Researcher: The target is the tail fiber protein from Bifidobacterium imperatoris: MGARPHTLRDSLTQSSVSFTGPYAMNVRLMRIGRIVIAVGQPSPSSSYVTGELKATEKIPEGYRPAINGAILFVSNNGGAVGSWYIDSDGSITIRGKADKGYFQTCTGSWLTA

The starting design is a 70-residue minibinder: ERVRLTEEDREDIIEFVRRFRDDNGNMNILIALLIYLAFIEGNDDFLRLARAAPRMSRDELVRRFLRLLQ

Modelled complex:
Amino acid sequence: MGARPHTLRDSLTQSSVSFTGPYAMNVRLMRIGRIVIAVGQPSPSSSYVTGELKATEKIPEGYRPAINGAILFVSNNGGAVGSWYIDSDGSITIRGKADKGYFQTCTGSWLTA
Amino acid sequence: ERVRLTEEDREDIIEFVRRFRDDNGNMNILIALLIYLAFIEGNDDFLRLARAAPRMSRDELVRRFLRLLQ
């Protein structure tokens, strides 16, 4: 017998949210227990960043990483790759080159609190 | 300090994979999860499965994923 009772926390195993992130990218976040999977949806962007930029957008509450420094990789249809560093308060720091292009996407995963 | 998976976290993952139906029809969710697990667990078997996943059926992917988790 050994299986512990396990509620999947129905509101958490299938819960998801979309938000508009930096560069007007629509990002879908899905929780599986404490694991968040982030997937960006293609959206137009002509923005270009070199170096580091603190975004005004934040990861929604309930989907924030448990510790600072989660990473969401961002790319465009021009082949450039950058990253968003996500802190536990939802803050997004954009690092690396985000070359201009008209479809940007992202992917990443982290544990929530 | 690193966040580590608890046994409860692992059980949640196992249950999700067992019941993976097609809640969005997208094996990319399973692939993303495999890549994350390869990183956090330090186990390249998850990464090898992630690389192979686009060429296998969903049922085969689920079976192999559960084998690695259990």
């Amino acid at each position: 017998m050994g299986a512990r009772p396990h509620t999947l926390r129905d509101s958490l195993t299938q819960s998801s949210v979309s938000f508009t992130g930096p560069y007007a990218m629509n990002v879908r976040l899905m929780r599986i227990g404490r694991i968040v999977i982030a997937v960006g949806q293609p959206s137009p962007s002509s923005s270009y960043v070199t170096g580091e930029l603190k975004a005004t957008e934040k990861i929604p509450e309930g989907y924030r990483p448990a510790i600072n420094g989660a990473i969401l990789f961002v790319s465009n249809n021009g082949g450039a790759v950058g990253s968003w560093y996500i802190d536990s308060d939802g803050s997004i720091t954009i690092r690396g080159k985000a070359d201009k292009g008209y479809f940007q996407t992202c992917t990443g995963s982290w544990l929530t609190a | 300090e690193r966040v580590r998976l608890t046994e409860e976290d692992r059980e949640d993952i196992i249950e999700f994979v067992r019941r993976f139906r097609d809640d969005n029809g997208n094996m990319n969710i399973l692939i993303a999860l495999l890549i994350y697990l390869a990183f956090i667990e330090g186990n390249d078997d998850f990464l090898r499965l992630a690389r192979a996943a686009p060429r296998m059926s969903r049922d085969e992917l689920v079976r192999r994923f559960l084998r690695l988790l259990q």

Every structure and effect here comes from comparing computed predictions, not from measurement.

The first round changes the binder's glutamate 8 to methionine and aspartate 9 to serine. The starting design has no reliable pose, so neither has known contacts. Does the pair help or hurt?

Modeller: It hurts predicted binding, so both are dropped. There is still no dependable pose, and thus no contacts to explain why.

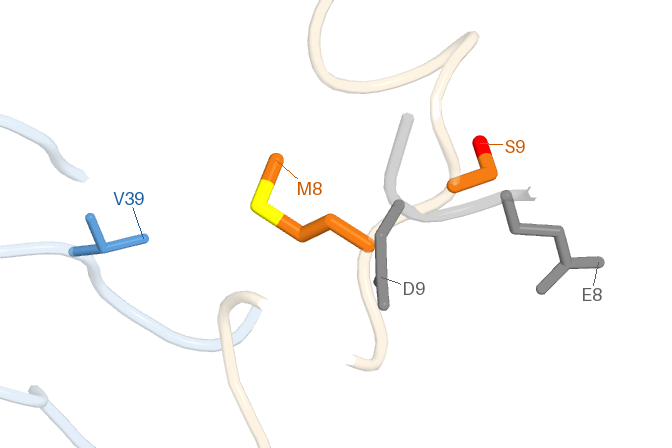
Glutamate 8 to methionine and aspartate 9 to serine with target Val39, the old binder laid onto the new pose; old side chains are gray, new ones orange and target residues blue. In every panel, a dashed line is a polar contact in that particular model; some don't hold up in repeat predictions, and the text doesn't count them.

Researcher: Which direction does binding move with glutamate 11 to leucine and aspartate 23 to glutamate, again without known contacts?

Modeller: Predicted binding stays about flat. Leu11 grazes target Arg9 and Glu23 finds no lasting partner. We keep the starting design.

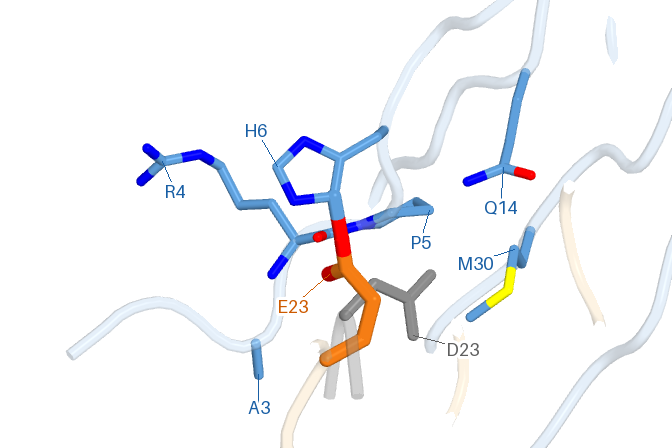
Aspartate 23 to glutamate, with target residues including His6, Gln14 and Met30.

Researcher: Would taking glycine 25 to aspartate and asparagine 28 to arginine, neither yet placed on the target, improve the design?

Modeller: Yes, a large predicted improvement, and both carry forward. In the second helix, the binder's Arg28 lies against target Val39 and hydrogen-bonds to Thr105 and the Gly40 backbone. Asp25, in a loop, just brushes the target's own Arg28. Arginine's reach may anchor the pose, but the mutations come together, so neither gets sole credit.

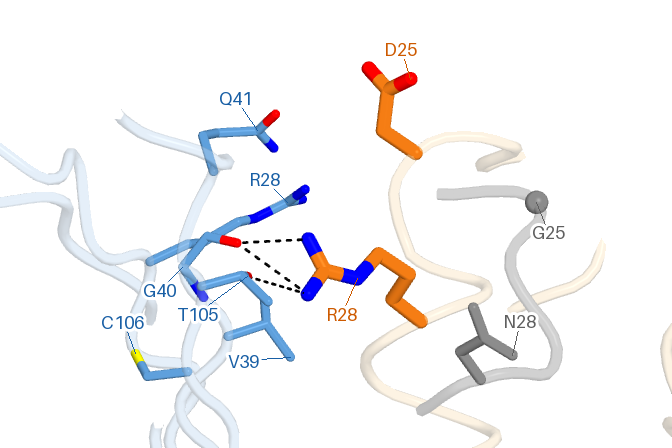
Asparagine 28 to arginine and glycine 25 to aspartate, with target Arg28, Val39, Gly40 and Thr105.

Researcher: Tyr36, in the second helix, rests on target Ile35 and Ser109. Would tyrosine 36 to isoleucine compromise the hold?

Modeller: Yes, the predicted hold weakens, so tyrosine stays. Ile36 keeps both partners and adds target Trp110, and hydrogen bonds appear elsewhere, but the binder's Ile29 leaves target Arg28. A flat ring may suit this strand surface better than a branched chain.

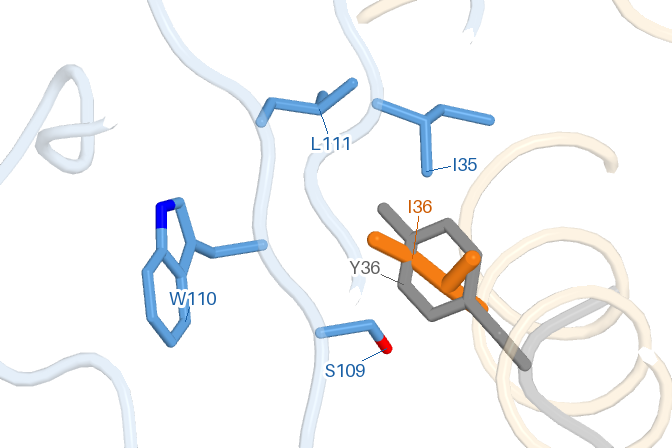
Tyrosine 36 to isoleucine, with target Ile35, Ser109, Trp110 and Leu111.

Researcher: Ile40, further along that helix, has no stable target contact. With isoleucine 40 to valine, does the binder hold on any differently?

Modeller: Yes, it is predicted to hold better, and valine is kept. Val40 also has no steady partner, while the binder's Asp12 loses target Thr13 and its Leu33 loses target Ile35. The contacts don't explain the gain.

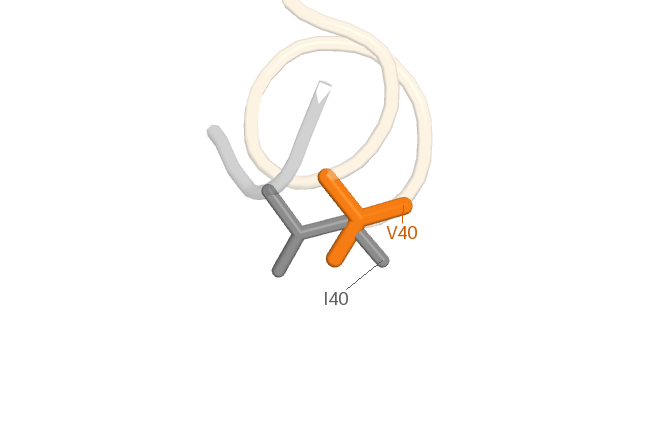
Isoleucine 40 to valine, with no target residue close enough to draw.

Researcher: The binder's loop residue Arg4 only skims target Arg34. Is it true that arginine 4 to proline leaves binding unaffected?

Modeller: No, predicted binding rises, and Pro4 joins the best design so far. It skims Arg34 just as lightly. Removing a positive charge near that arginine may help, as might stiffening the loop.

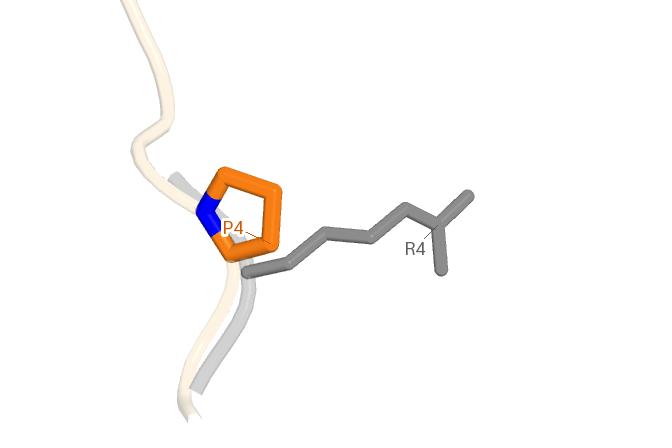
Arginine 4 to proline, with no target residue near enough to show.

Researcher: Asp25 is in light contact with target Arg28. Does aspartate 25 to histidine help or hurt?

Modeller: It hurts in the prediction, so Asp25 stays. His25 settles against target Met30, and the binder's Arg28 gains a hydrogen bond to the target's Cys106 backbone. Perhaps a negative charge near target Arg28 is worth more than these additions.

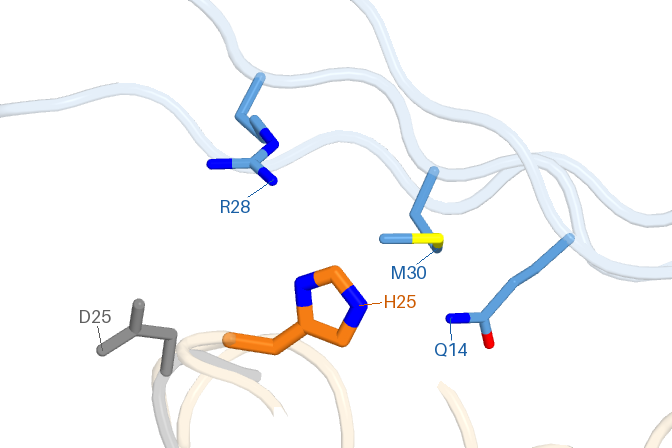
Aspartate 25 to histidine, with target Gln14, Arg28 and Met30.

Researcher: Ile29, in the second helix, sits against target Met30, Ile37 and Val39. Which way does binding move with isoleucine 29 to valine plus aspartate 25 to glycine?

Modeller: Sharply downward in the prediction, and both are discarded. Val29 hardly reaches those three residues, and Gly25 loses the touch on target Arg28. The shorter side chain probably underfills the hydrophobic patch, though the lost charge and looser loop could also contribute.

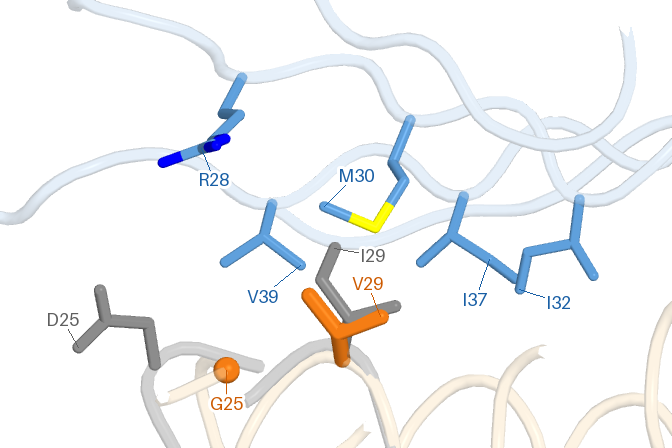
Isoleucine 29 to valine and aspartate 25 to glycine, with target Arg28, Met30, Ile37 and Val39.

Researcher: Asp9, in the first helix, forms a salt bridge with target Arg34. Would aspartate 9 to tyrosine improve on the best design so far?

Modeller: No, it is a predicted setback. Tyr9 lies against target Arg34 and Leu111, and the binder adopts a different pose. The ring apparently cannot replace the charge pairing, so Asp9 remains.

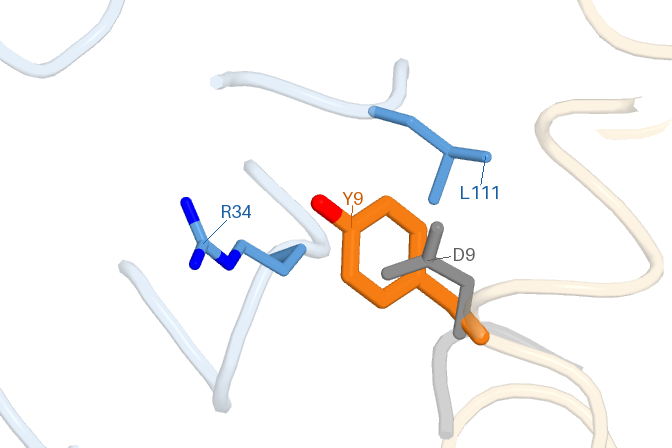
Aspartate 9 to tyrosine with target Arg34 and Leu111, the old binder laid onto the new pose.

Researcher: The binder's loop residue Asn26 hydrogen-bonds to target Arg28. Would asparagine 26 to isoleucine compromise the hold?

Modeller: Yes, severely in the model, so Asn26 stays. Isoleucine's side chain cannot make that bond, and the pose shifts. The binder's Asp23 pairs with target Arg28 instead, but Ile29 loses target Val39 and Tyr36 loses target Ile35. The hydrogen bond may help keep the helix aligned.

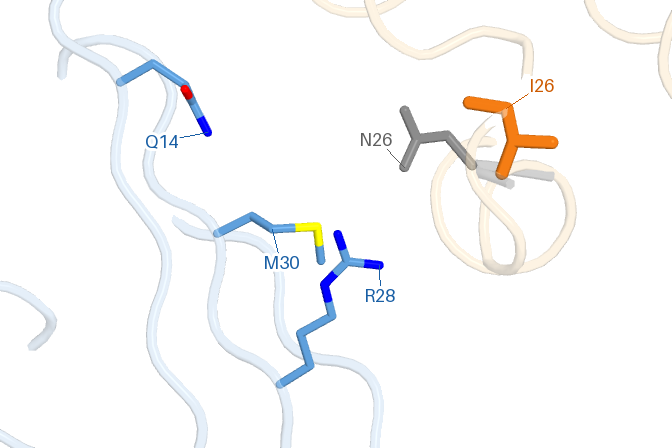
Asparagine 26 to isoleucine, with target Gln14, Arg28 and Met30.

Researcher: With Pro4 and Val40 now in place, Tyr36 still meets target Ile35 and Ser109. Does tyrosine 36 to isoleucine change the hold here?

Modeller: Yes, it loses much of its predicted hold and is set aside. Ile36 adds target Trp110 and Leu111, but the pose moves, separating the binder's Asp12 from target Ile32 and its Ile29 from target Val39. The local gains seem to cost the fit elsewhere.

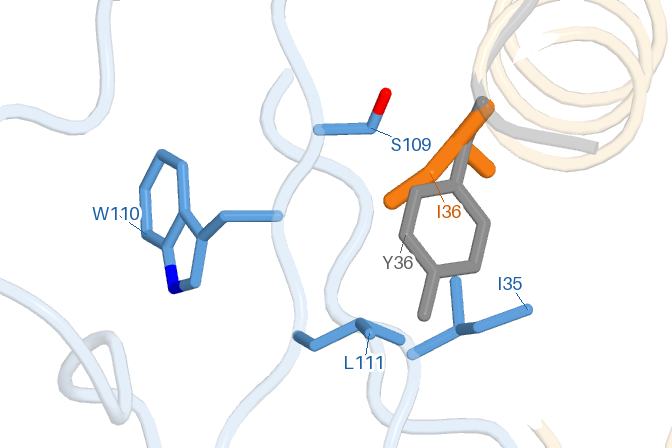
Tyrosine 36 to isoleucine with target Ile35, Ser109, Trp110 and Leu111, the old binder laid onto the new pose.

Researcher: Is it true that tyrosine 36 to asparagine, at that same contact, leaves binding unaffected?

Modeller: No, predicted binding drops steeply, and no reliable pose remains. A small polar side chain probably cannot cover target Ile35 as the ring does. We keep tyrosine.

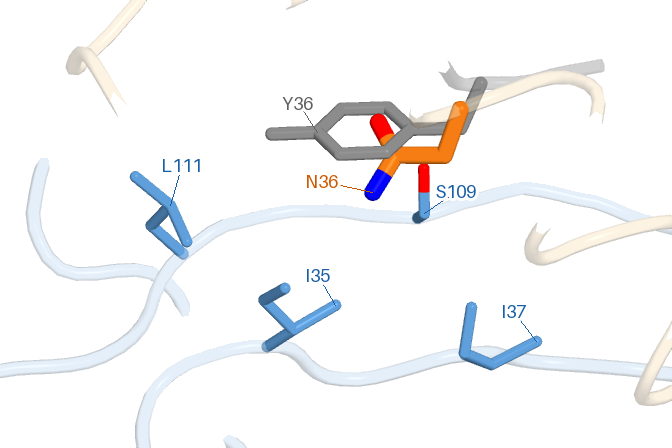
Tyrosine 36 to asparagine, with target Ile35, Ile37, Ser109 and Leu111.

Researcher: Asp12, in the first helix, leans on target Ile32 and Gly33. Does aspartate 12 to threonine, together with tyrosine 36 to isoleucine, help or hurt?

Modeller: It hurts predicted binding greatly, and neither is kept. The pose shifts, Thr12 retains only target Ile32, and Ile36 again adds target Trp110. Since Ile36 alone causes a large drop, this says little about threonine.

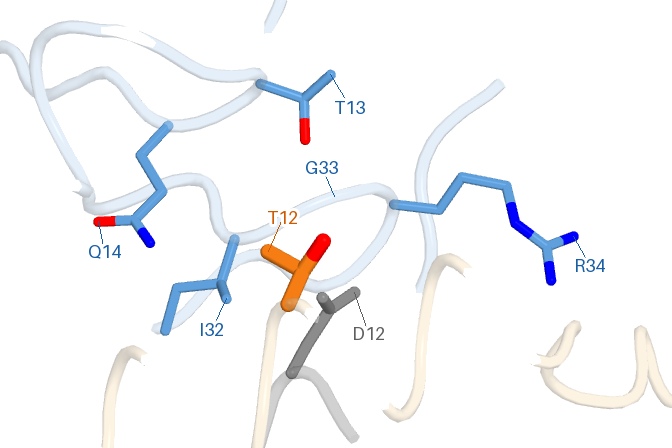
Aspartate 12 to threonine, with target Thr13, Ile32, Gly33 and Arg34.

Researcher: Leu33, in the second helix, nestles against target Ile32 and Ile37. Which direction does binding move with leucine 33 to methionine?

Modeller: Far downward, as modelled, so leucine stays. Met33 keeps target Ile37 but trades Ile32 for Ile35, and the binder's Asp12 loses target Ile32 and Gly33. Both side chains are hydrophobic, so leucine's compact, branched shape probably matters.

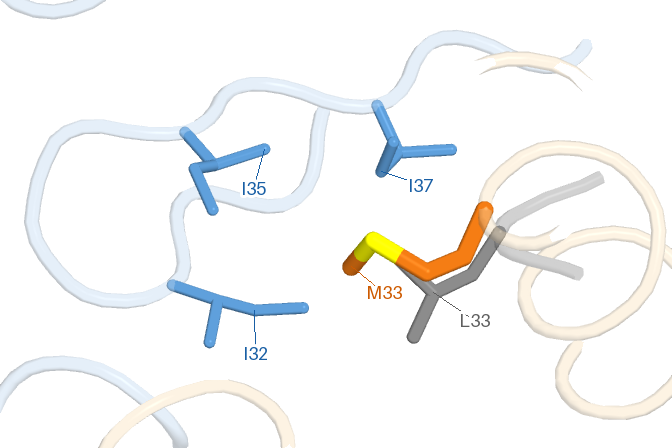
Leucine 33 to methionine, with target Ile32, Ile35 and Ile37.

Researcher: Back at the hydrogen bond to target Arg28, would asparagine 26 to alanine improve the design?

Modeller: No, it is a predicted setback and is dropped, though milder than isoleucine. The bond disappears, the binder's Asp23 again pairs with target Arg28, and Ile29 loses target Ile37. Both replacements suggest that this salt bridge cannot stand in for asparagine.

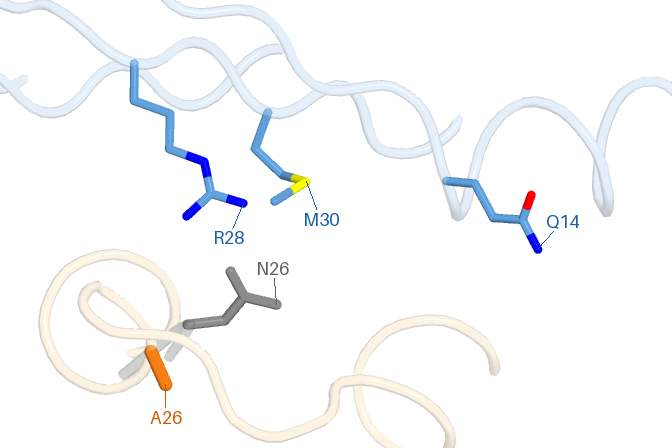
Asparagine 26 to alanine, with target Gln14, Arg28 and Met30.

Researcher: Pro4 grazes target Arg34, and Tyr36 covers target Ile35 and Ser109. Would proline 4 to aspartate with tyrosine 36 to lysine compromise the hold?

Modeller: Yes, the predicted loss is large, and neither carries forward. Asp4 makes a backbone hydrogen bond to target Arg34 and Lys36 adds target Trp110, but the binder's Arg28 lets go of target Val39 and Gly40. Losing the ring would fit earlier rounds, though the two effects cannot be separated.

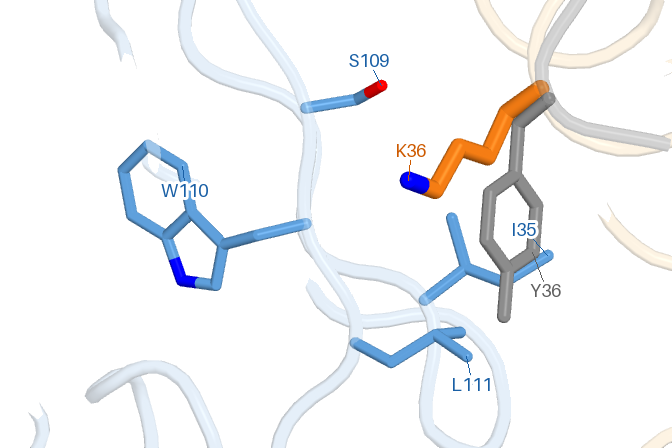
Tyrosine 36 to lysine with target Ile35, Ser109, Trp110 and Leu111, the old binder laid onto the new pose.

Researcher: With leucine 33 to lysine, against target Ile32 and Ile37, does the binder hold on any differently?

Modeller: Yes, its predicted hold is much weaker, with no dependable pose. Burying a charge among isoleucines is likely costly, so Leu33 remains.

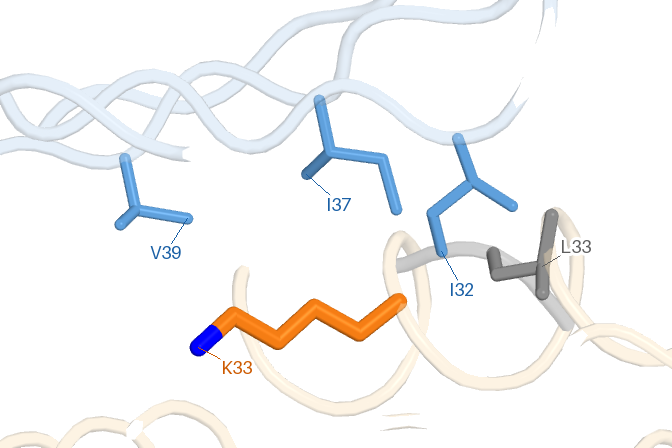
Leucine 33 to lysine, with target Ile32, Ile37 and Val39.

Researcher: Which design is best overall?

Modeller: The one carrying Pro4, Asp25, Arg28 and Val40. It has a confidently modelled interface and far better predicted binding than the start: ERVPLTEEDREDIIEFVRRFRDDNDNMRILIALLIYLAFVEGNDDFLRLARAAPRMSRDELVRRFLRLLQ

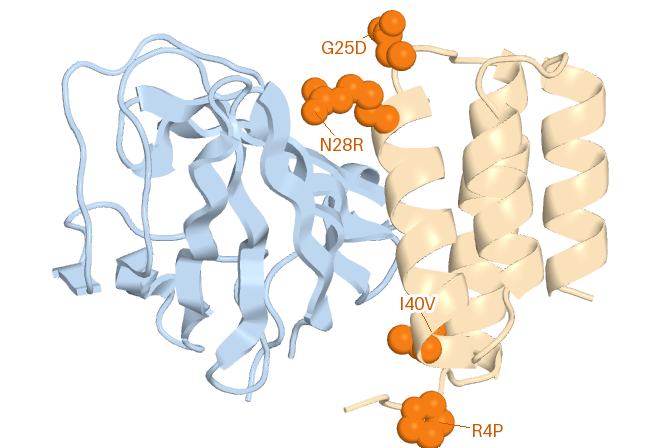
The final complex, with the target pale blue, the binder pale orange and side chains that differ from the start as orange spheres.

Researcher: What does this target want from a binder?

Modeller: The predictions favor a helix fitted to its hydrophobic strands: Ile29 on target Met30, Ile37 and Val39, Leu33 on target Ile32 and Ile37, and the Tyr36 ring on target Ile35 and Ser109. The binder's Val3, Asp12, Ile13 and Phe16 add packing, though none is tested alone.

Around that core, they favor polar partners: Asp9 for target Arg34, Asn26 and probably Asp25 for target Arg28, and the binder's Arg28 reaching the target's Gly40 backbone. Pro4 and Val40 help in the models with little or no direct contact.

They disfavor replacing the ring at binder position 36, putting charge or a flexible chain at 33, removing the polar groups at 9 and 26, and possibly shortening 29. Extra contacts are a poor guide when they come at the expense of that fit.